The target is a PqqD family peptide modification chaperone from Metabacillus, or one domain of it; proteins of this family typically hold a precursor peptide while enzymes modify it. Every structure and every binding outcome described here is a computed prediction, not a measurement.

Target sequence: MINKKPVLDYLINIKKAGKDTYLIRGRESWVLNDVAEEVCMLATGKNTVGEMSKLISTKFNEKENVVQDDIKDLLLYFERENIIKF

Starting binder, 83 residues: MKLEKINIYASNADDEPPDFTIRIIALDTDVDVSELRRKVKNLLKIYFDDEEIDVSLRGNTITVRVGGRLTVYEIEVEEEDEQ

The predicted pose of the binder on its target:
């Protein structure tokens, strides 16, 4: 999946309320942590998973391989829920 | 990854799908209960966008007042296993 370019599903609305970010799809919602929010912001079809991992690891001052593993797990969950497409 | 799943039902909606579902994405940390209440309140404000609302939570019961309308919901919290 490292070379795939995920796209947030167009039916997903991103809303901010206070310090939290929500994904809204009809009556379903997800509350995002900071890393998940950044993944969603980068899921434009223009960034590979590898590129996301690099950008996010730099932003959060974390090791790229650790970030990449977390992102892969998150993206698999998002694909299962139809939040993203590869 | 840890998920808390919060299903919100109208108070008489046995055997029906929840009116709202909130999933909290947590990477290796537990969700604080006080933050859970705040997140539910914020979510309901998003769904009733541009309306003056009053949301109160007592035990597992949510009362939402929008103008003169009162709606009562019940919360069901489930912990989901990862992968």

The starting design sits on the target in three places. Its second strand, around T21 to I25, pairs backbone to backbone with the target strand that runs through S29 and V31, while I25 also reaches the target's L74 and F78. Its first helix, from R38 to Y47, lies across the target's K15, A17, D20 and Y22. At the edge, the binder's M1 and L3 rest on the target's Y77. This design is the first template; a candidate replaces it only when it is predicted to be better.

What happens with four mutations on the helix: E to W at position 35, K to F at position 39, N to W at position 42 and L to S at position 43? In the template, K39 pairs its charge with the target's D20 and lies on V31, N42 and L43 both lie against Y22, and E35 hardly meets K19.

Prediction: this candidate is expected to hurt binding, and the template stays. The new complex cannot be placed reliably, so no new contacts can be read. One likely factor is that serine at 43 gives up greasy surface beside Y22, but the four mutations are not separated.

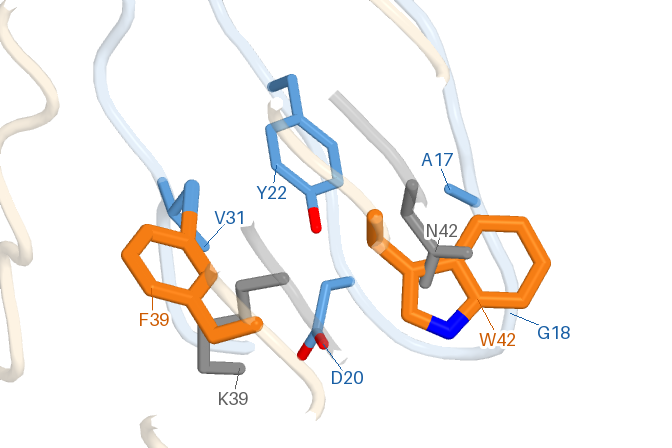
K to F at position 39 and N to W at position 42, with old side chains gray, new ones orange, and the target's A17, G18, D20, Y22 and V31 blue. Only one of the repeated predictions is pictured each time, with dashes for its possible hydrogen bonds; the text goes by what most predictions agree on, which may be fewer bonds.

What do L to F at position 3 and R to P at position 23 do? L3 rests on the target's Y77. R23 forms a salt bridge with E28, lies on W30, and shares backbone hydrogen bonds with S29 and V31.

Prediction: binding is reduced, and the template is kept. The pose is again too uncertain to list contacts. Proline has no backbone N–H and fits poorly in a paired strand, which probably matters here, though L3F may contribute.

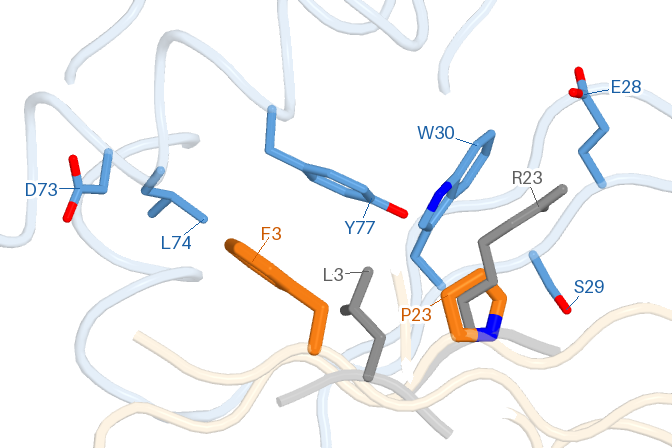
R to P at position 23 and L to F at position 3, near the target's E28, S29, W30, D73, L74 and Y77.

What if position 39 goes from K to L and position 42 from N to G? K39 has its salt bridge to the target's D20, a backbone hydrogen bond to Y22 and contact with V31; N42 lies on A17 and Y22.

Prediction: this candidate is a better predicted binder, and both mutations carry forward into the new template. L39 keeps the backbone hydrogen bond to Y22 and lies against D20 and V31, while G42 only grazes A17 and Y22. Leucine probably suits the nonpolar V31, and R38 still supplies a positive charge for D20. The two mutations share the credit.

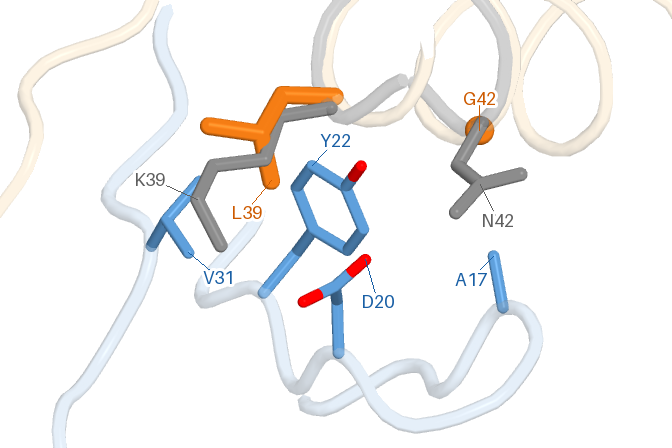
K to L at position 39 and N to G at position 42, near the target's A17, D20, Y22 and V31.

What do D to P at position 28 and E to K at position 78 do? Neither D28, in a loop, nor E78, on the last strand, has a lasting contact with the target.

Prediction: this candidate is a much poorer predicted binder, so the template remains. P28 only grazes the target's N33, K78 touches nothing, and I25 loses L32. These small changes do not explain so large a drop.

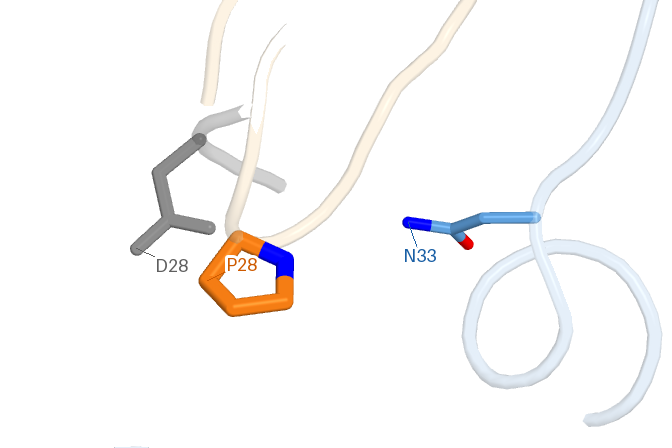
D to P at position 28, with the old binder laid onto the new pose, near the target's N33.

What if L becomes E at position 39, with Q to D at position 83? L39 lies on the target's D20 and V31 and has its backbone hydrogen bond to Y22; Q83 has no steady contact.

Prediction: the pair is expected to hurt badly, and the template is unchanged. No trustworthy contacts emerge. A negative glutamate near the negative D20 is a plausible cause, with some doubt left by Q83D.

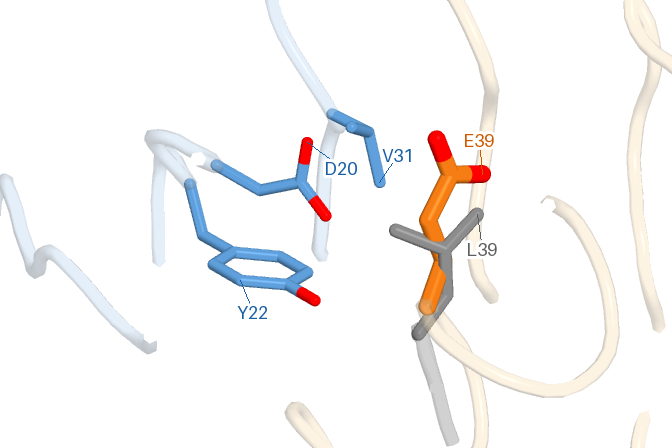
L to E at position 39, near the target's D20, Y22 and V31.

What follows from T to S at position 21, I to S at position 22, R to W at position 38 and Y to D at position 47? T21 hydrogen-bonds through its backbone to the target's R27 and S29, I22 brushes S29 and V31, R38 pairs with D20, and Y47 lies on I24, G26 and R27 while its side chain hydrogen-bonds to the backbone of G26.

Prediction: this candidate is predicted to bind far more weakly, and the template holds. The new arrangement is not modelled with confidence. Tryptophan at 38 lacks the positive charge that answers D20, which may be part of the reason.

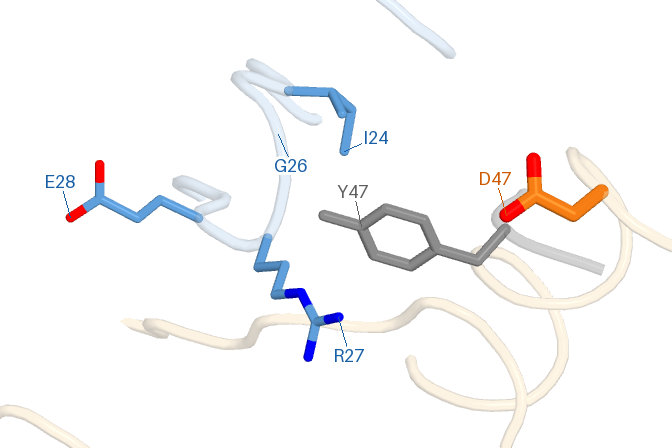
Y to D at position 47, with the variant laid onto the earlier design's pose, near the target's I24, G26, R27 and E28.

What do I to S at position 22 and R to M at position 23 do? I22 only brushes the target's S29 and V31, while R23 has the salt bridge to E28, the contact with W30 and the backbone pairing with S29 and V31.

Prediction: the pair looks harmless, with predicted binding essentially unchanged; the template is kept. S22 touches nothing steadily and M23 keeps only a backbone link to S29. Fewer contacts would suggest a loss, so they do not explain this result.

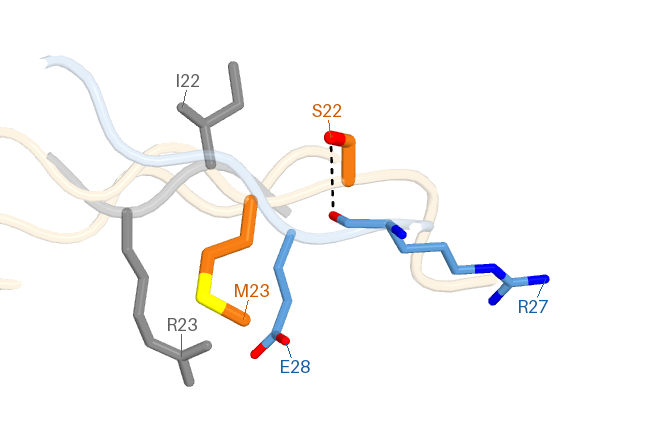
R to M at position 23 and I to S at position 22, with the old binder laid onto the new pose, near the target's R27 and E28.

What if P becomes F at position 18, L becomes P at 39, L becomes F at 43 and I becomes L at 46? P18 grazes the target's R27, L39 covers D20 and V31, L43 lies on Y22, and I46 packs against K15, A17 and Y22.

Prediction: the set is expected to be very harmful, and the template stays. The contacts cannot be read with confidence. Proline tends to break helices, so L39P is a likely contributor.

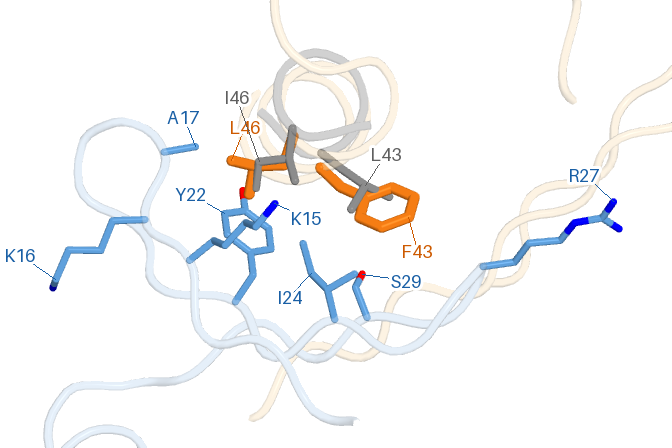
I to L at position 46 and L to F at position 43, near the target's K15, K16, A17, Y22, I24, R27 and S29.

What happens with F to H at position 20 and I to T at position 25? F20 hardly meets the target's R27. I25 sits among W30, V31, L32, L74 and Y77, and its backbone pairs with V31 and N33.

Prediction: predicted binding is reduced, and the template continues. Neither new residue holds a steady contact, and Y47 loses I24. Threonine is smaller and more polar than isoleucine, so it probably fills this greasy site poorly.

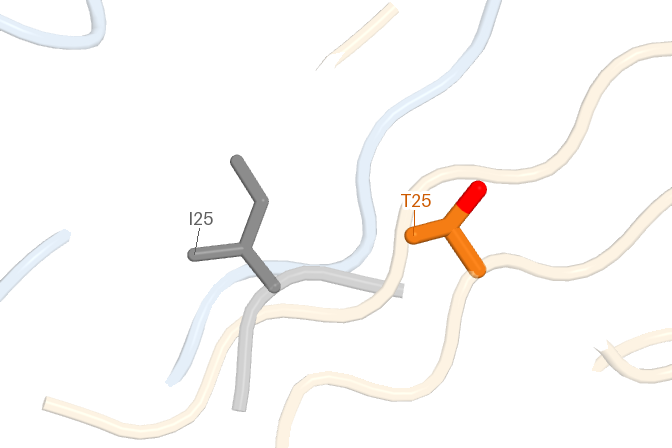
I to T at position 25, with the old binder laid onto the new pose; no target residue is close enough to be drawn.

What do T to E at position 21 and L to N at position 39 do? T21 pairs through its backbone with the target's R27 and S29; L39 covers D20 and V31.

Prediction: this candidate is a far poorer predicted binder, and nothing carries forward. Its pose is unreliable. Polar asparagine likely gives up the greasy contact with V31, though T21E could matter as much.

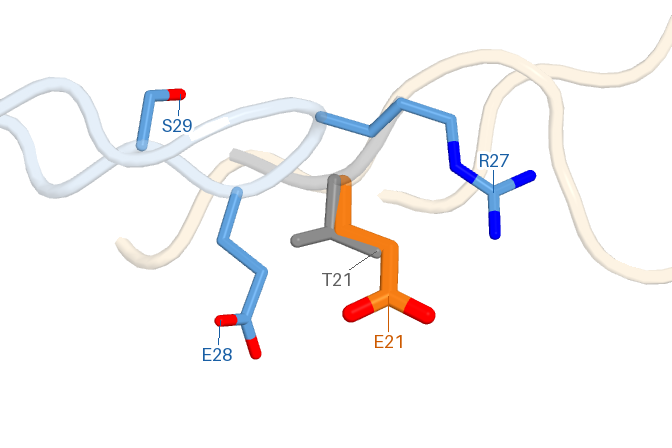
T to E at position 21, near the target's R27, E28 and S29.

What if R becomes K at position 38 and Q becomes L at position 83? R38 pairs with the target's D20 despite sitting close to the like-charged K19; Q83 touches nothing steadily.

Prediction: the change is expected to hurt, and the template stays. K38 keeps the salt bridge, and L83 even gains D73 and Y77. However, the binder's E35 now sits near D20, and repulsion between these two negative charges may add to the loss.

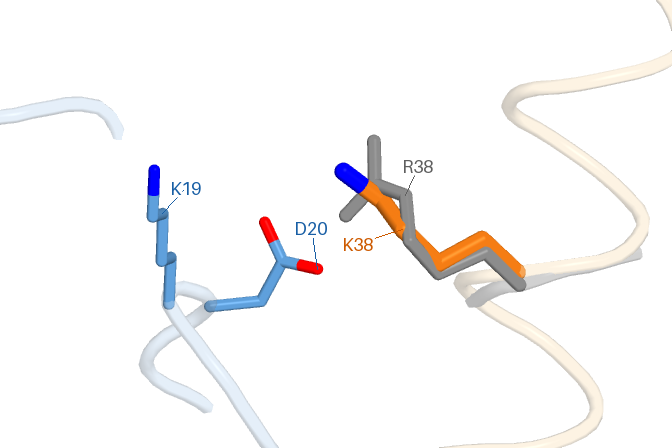
R to K at position 38, near the target's K19 and D20.

What do D to Y at position 19 and A to I at position 26 do? D19 grazes the target's R27, and A26 has no steady contact.

Prediction: this pair is predicted to bind more weakly, so the template is retained. Y19 gains a backbone hydrogen bond to R27, I26 touches nothing, L43 gains S29 and I25 loses L32. This mixed picture leaves the result unexplained.

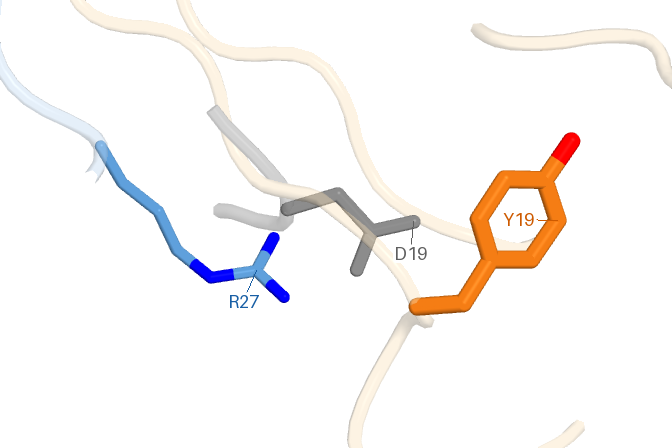
D to Y at position 19, with the old binder laid onto the new pose, near the target's R27.

What if T becomes Y at position 21 and L becomes S at position 27? T21 holds its backbone bonds to the target's R27 and S29, and L27 brushes N33.

Prediction: together they are predicted to be harmful, and the template stands. Y21 keeps the backbone bonds, but S27 touches nothing, M1 loses Y77 and I25 loses L32; L43 does gain S29. The lost greasy contacts are a possible reason.

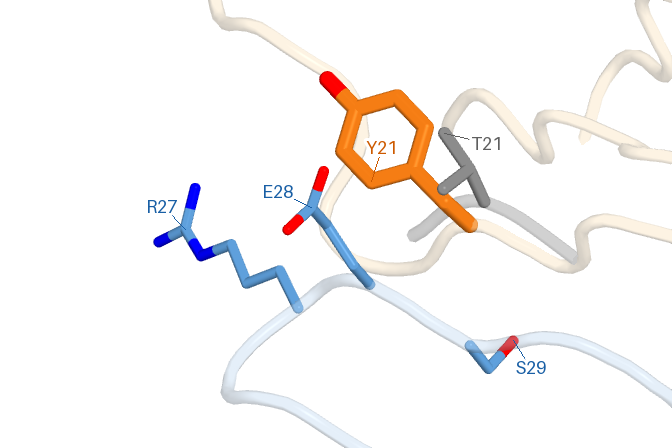
T to Y at position 21, near the target's R27, E28 and S29.

What do E to D at position 16, D to T at position 19, I to L at position 22 and A to S at position 26 do? E16 and A26 have no steady contact, D19 grazes the target's R27, and I22 brushes S29 and V31.

Prediction: this candidate is expected to help, and all four mutations enter the new template. L22 now lies against Y22, S29, W30 and V31, and S26 hydrogen-bonds to N33. D16 still touches nothing, and T19 still only grazes R27. Better greasy coverage by L22 probably contributes, but the credit is shared.

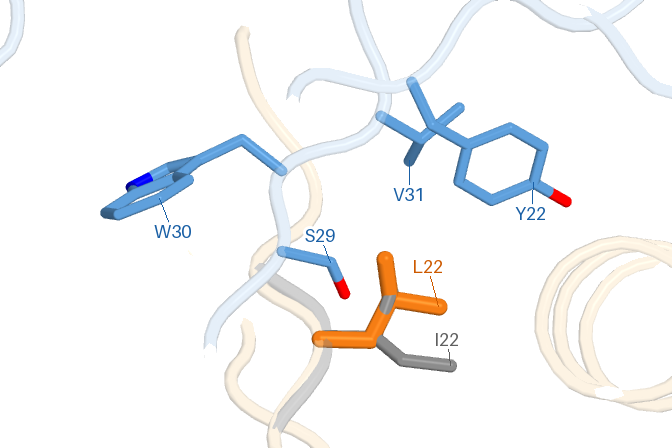
I to L at position 22, near the target's Y22, S29, W30 and V31.

What if T becomes D at position 19, T becomes S at 21, R becomes W at 23 and I becomes W at 46? T19 grazes the target's R27, T21 and R23 hold the strand pairing, R23 also lies on W30, and I46 packs on K15, A17, Y22 and I24.

Prediction: predicted binding is sharply reduced, and the template is kept. The strand pairing survives and W23 lies on E28 and W30, but W46 reaches only K15 and I24. The bulk of tryptophan may fit poorly beside A17 and Y22.

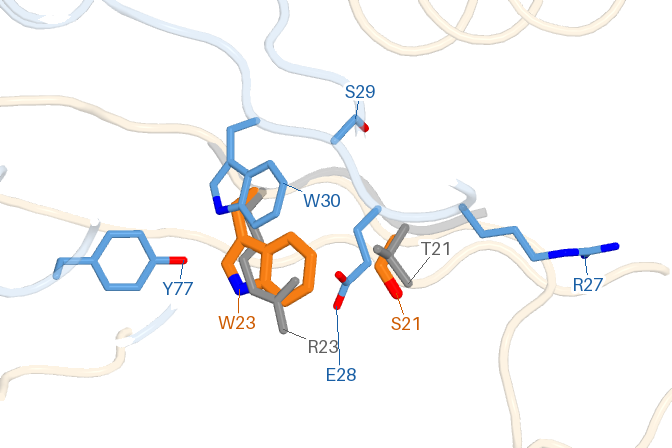
R to W at position 23 and T to S at position 21, near the target's R27, E28, S29, W30 and Y77.

What do I to W at position 25 and R to Y at position 38 do? I25 packs on the target's W30, L32 and F78 and pairs with V31; R38 lies on K19 and pairs its charge with D20.

Prediction: the pair is expected to be severely harmful, and the template remains. W25 keeps the V31 pairing and meets L74 and Y77, but loses W30, L32 and F78. Y38 barely reaches Y22, and losing the positive charge opposite D20 is a likely factor.

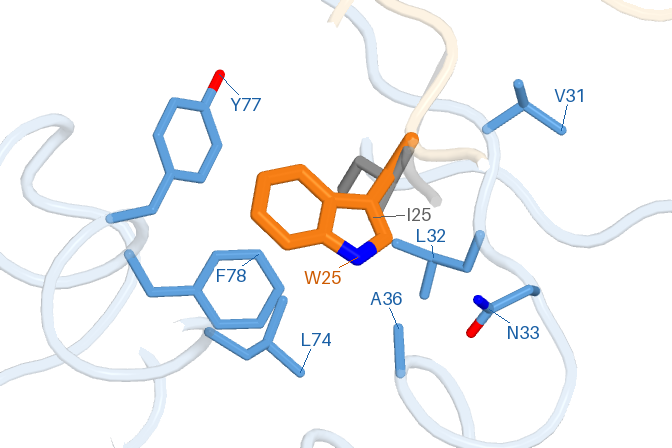
I to W at position 25, near the target's V31, L32, N33, A36, L74, Y77 and F78.

What happens with P to T at position 17 and E to Y at position 82? P17 has no steady contact, and E82 only brushes the target's R80.

Prediction: this candidate is predicted to bind more tightly, and both mutations are carried forward. T17 still touches nothing, while Y82 packs on L76, Y77 and R80, and its side chain hydrogen-bonds to the backbone of Y77. A large aromatic ring probably covers this patch better than a small charged group; any effect of P17T is not isolated.

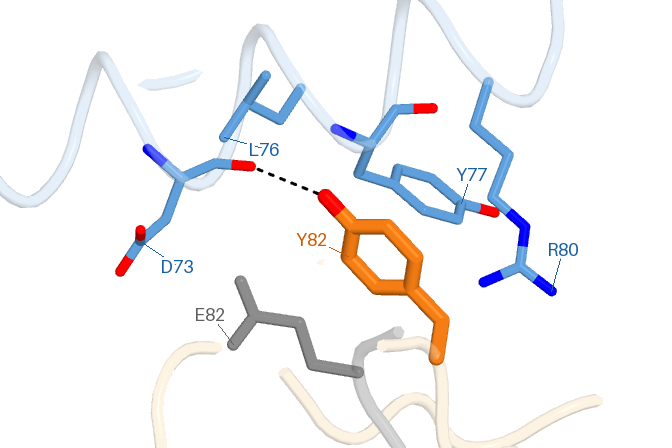
E to Y at position 82, near the target's D73, L76, Y77 and R80.

This last template is the overall best, predicted to bind far more tightly than the starting design.

Final binder: MKLEKINIYASNADDDTPTFTLRIISLDTDVDVSELRRLVKGLLKIYFDDEEIDVSLRGNTITVRVGGRLTVYEIEVEEEDYQ

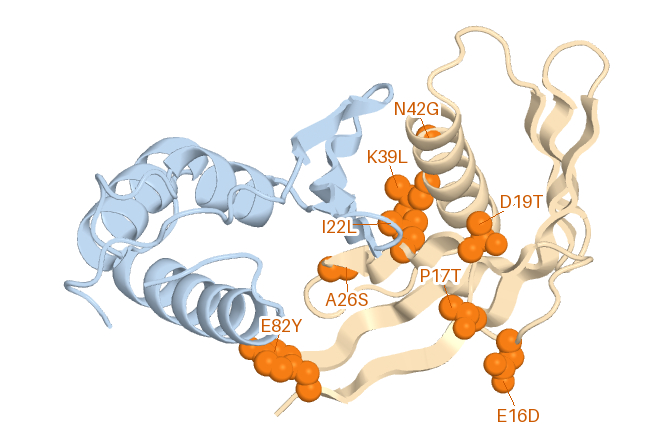
The whole final complex, with the target pale blue, the binder pale orange, and the side chains that differ from the start as orange spheres.

For this target, the predictions favor a binder strand paired with the target's R27 to V31. Position 25 seems to need a medium-sized greasy side chain: isoleucine remains, while candidates with threonine or tryptophan fare worse. Leucine at 22 appears in a better candidate, yet serine there, alongside R23M, is harmless. At 23, arginine can meet E28 and W30, but that same result means its charge is not shown to be essential; proline is best avoided.

On the helix, the predictions favor leucine at 39 against V31, and disfavor candidates with glutamate, asparagine or proline there. They also favor keeping arginine at 38 near D20, leucine at 43 and isoleucine at 46, with a small residue at 42. At the far edge, an aromatic residue at 82 looks useful over L76, Y77 and R80. Most of these mutations were made in groups, so each lesson is a lead to check alone, not a settled rule.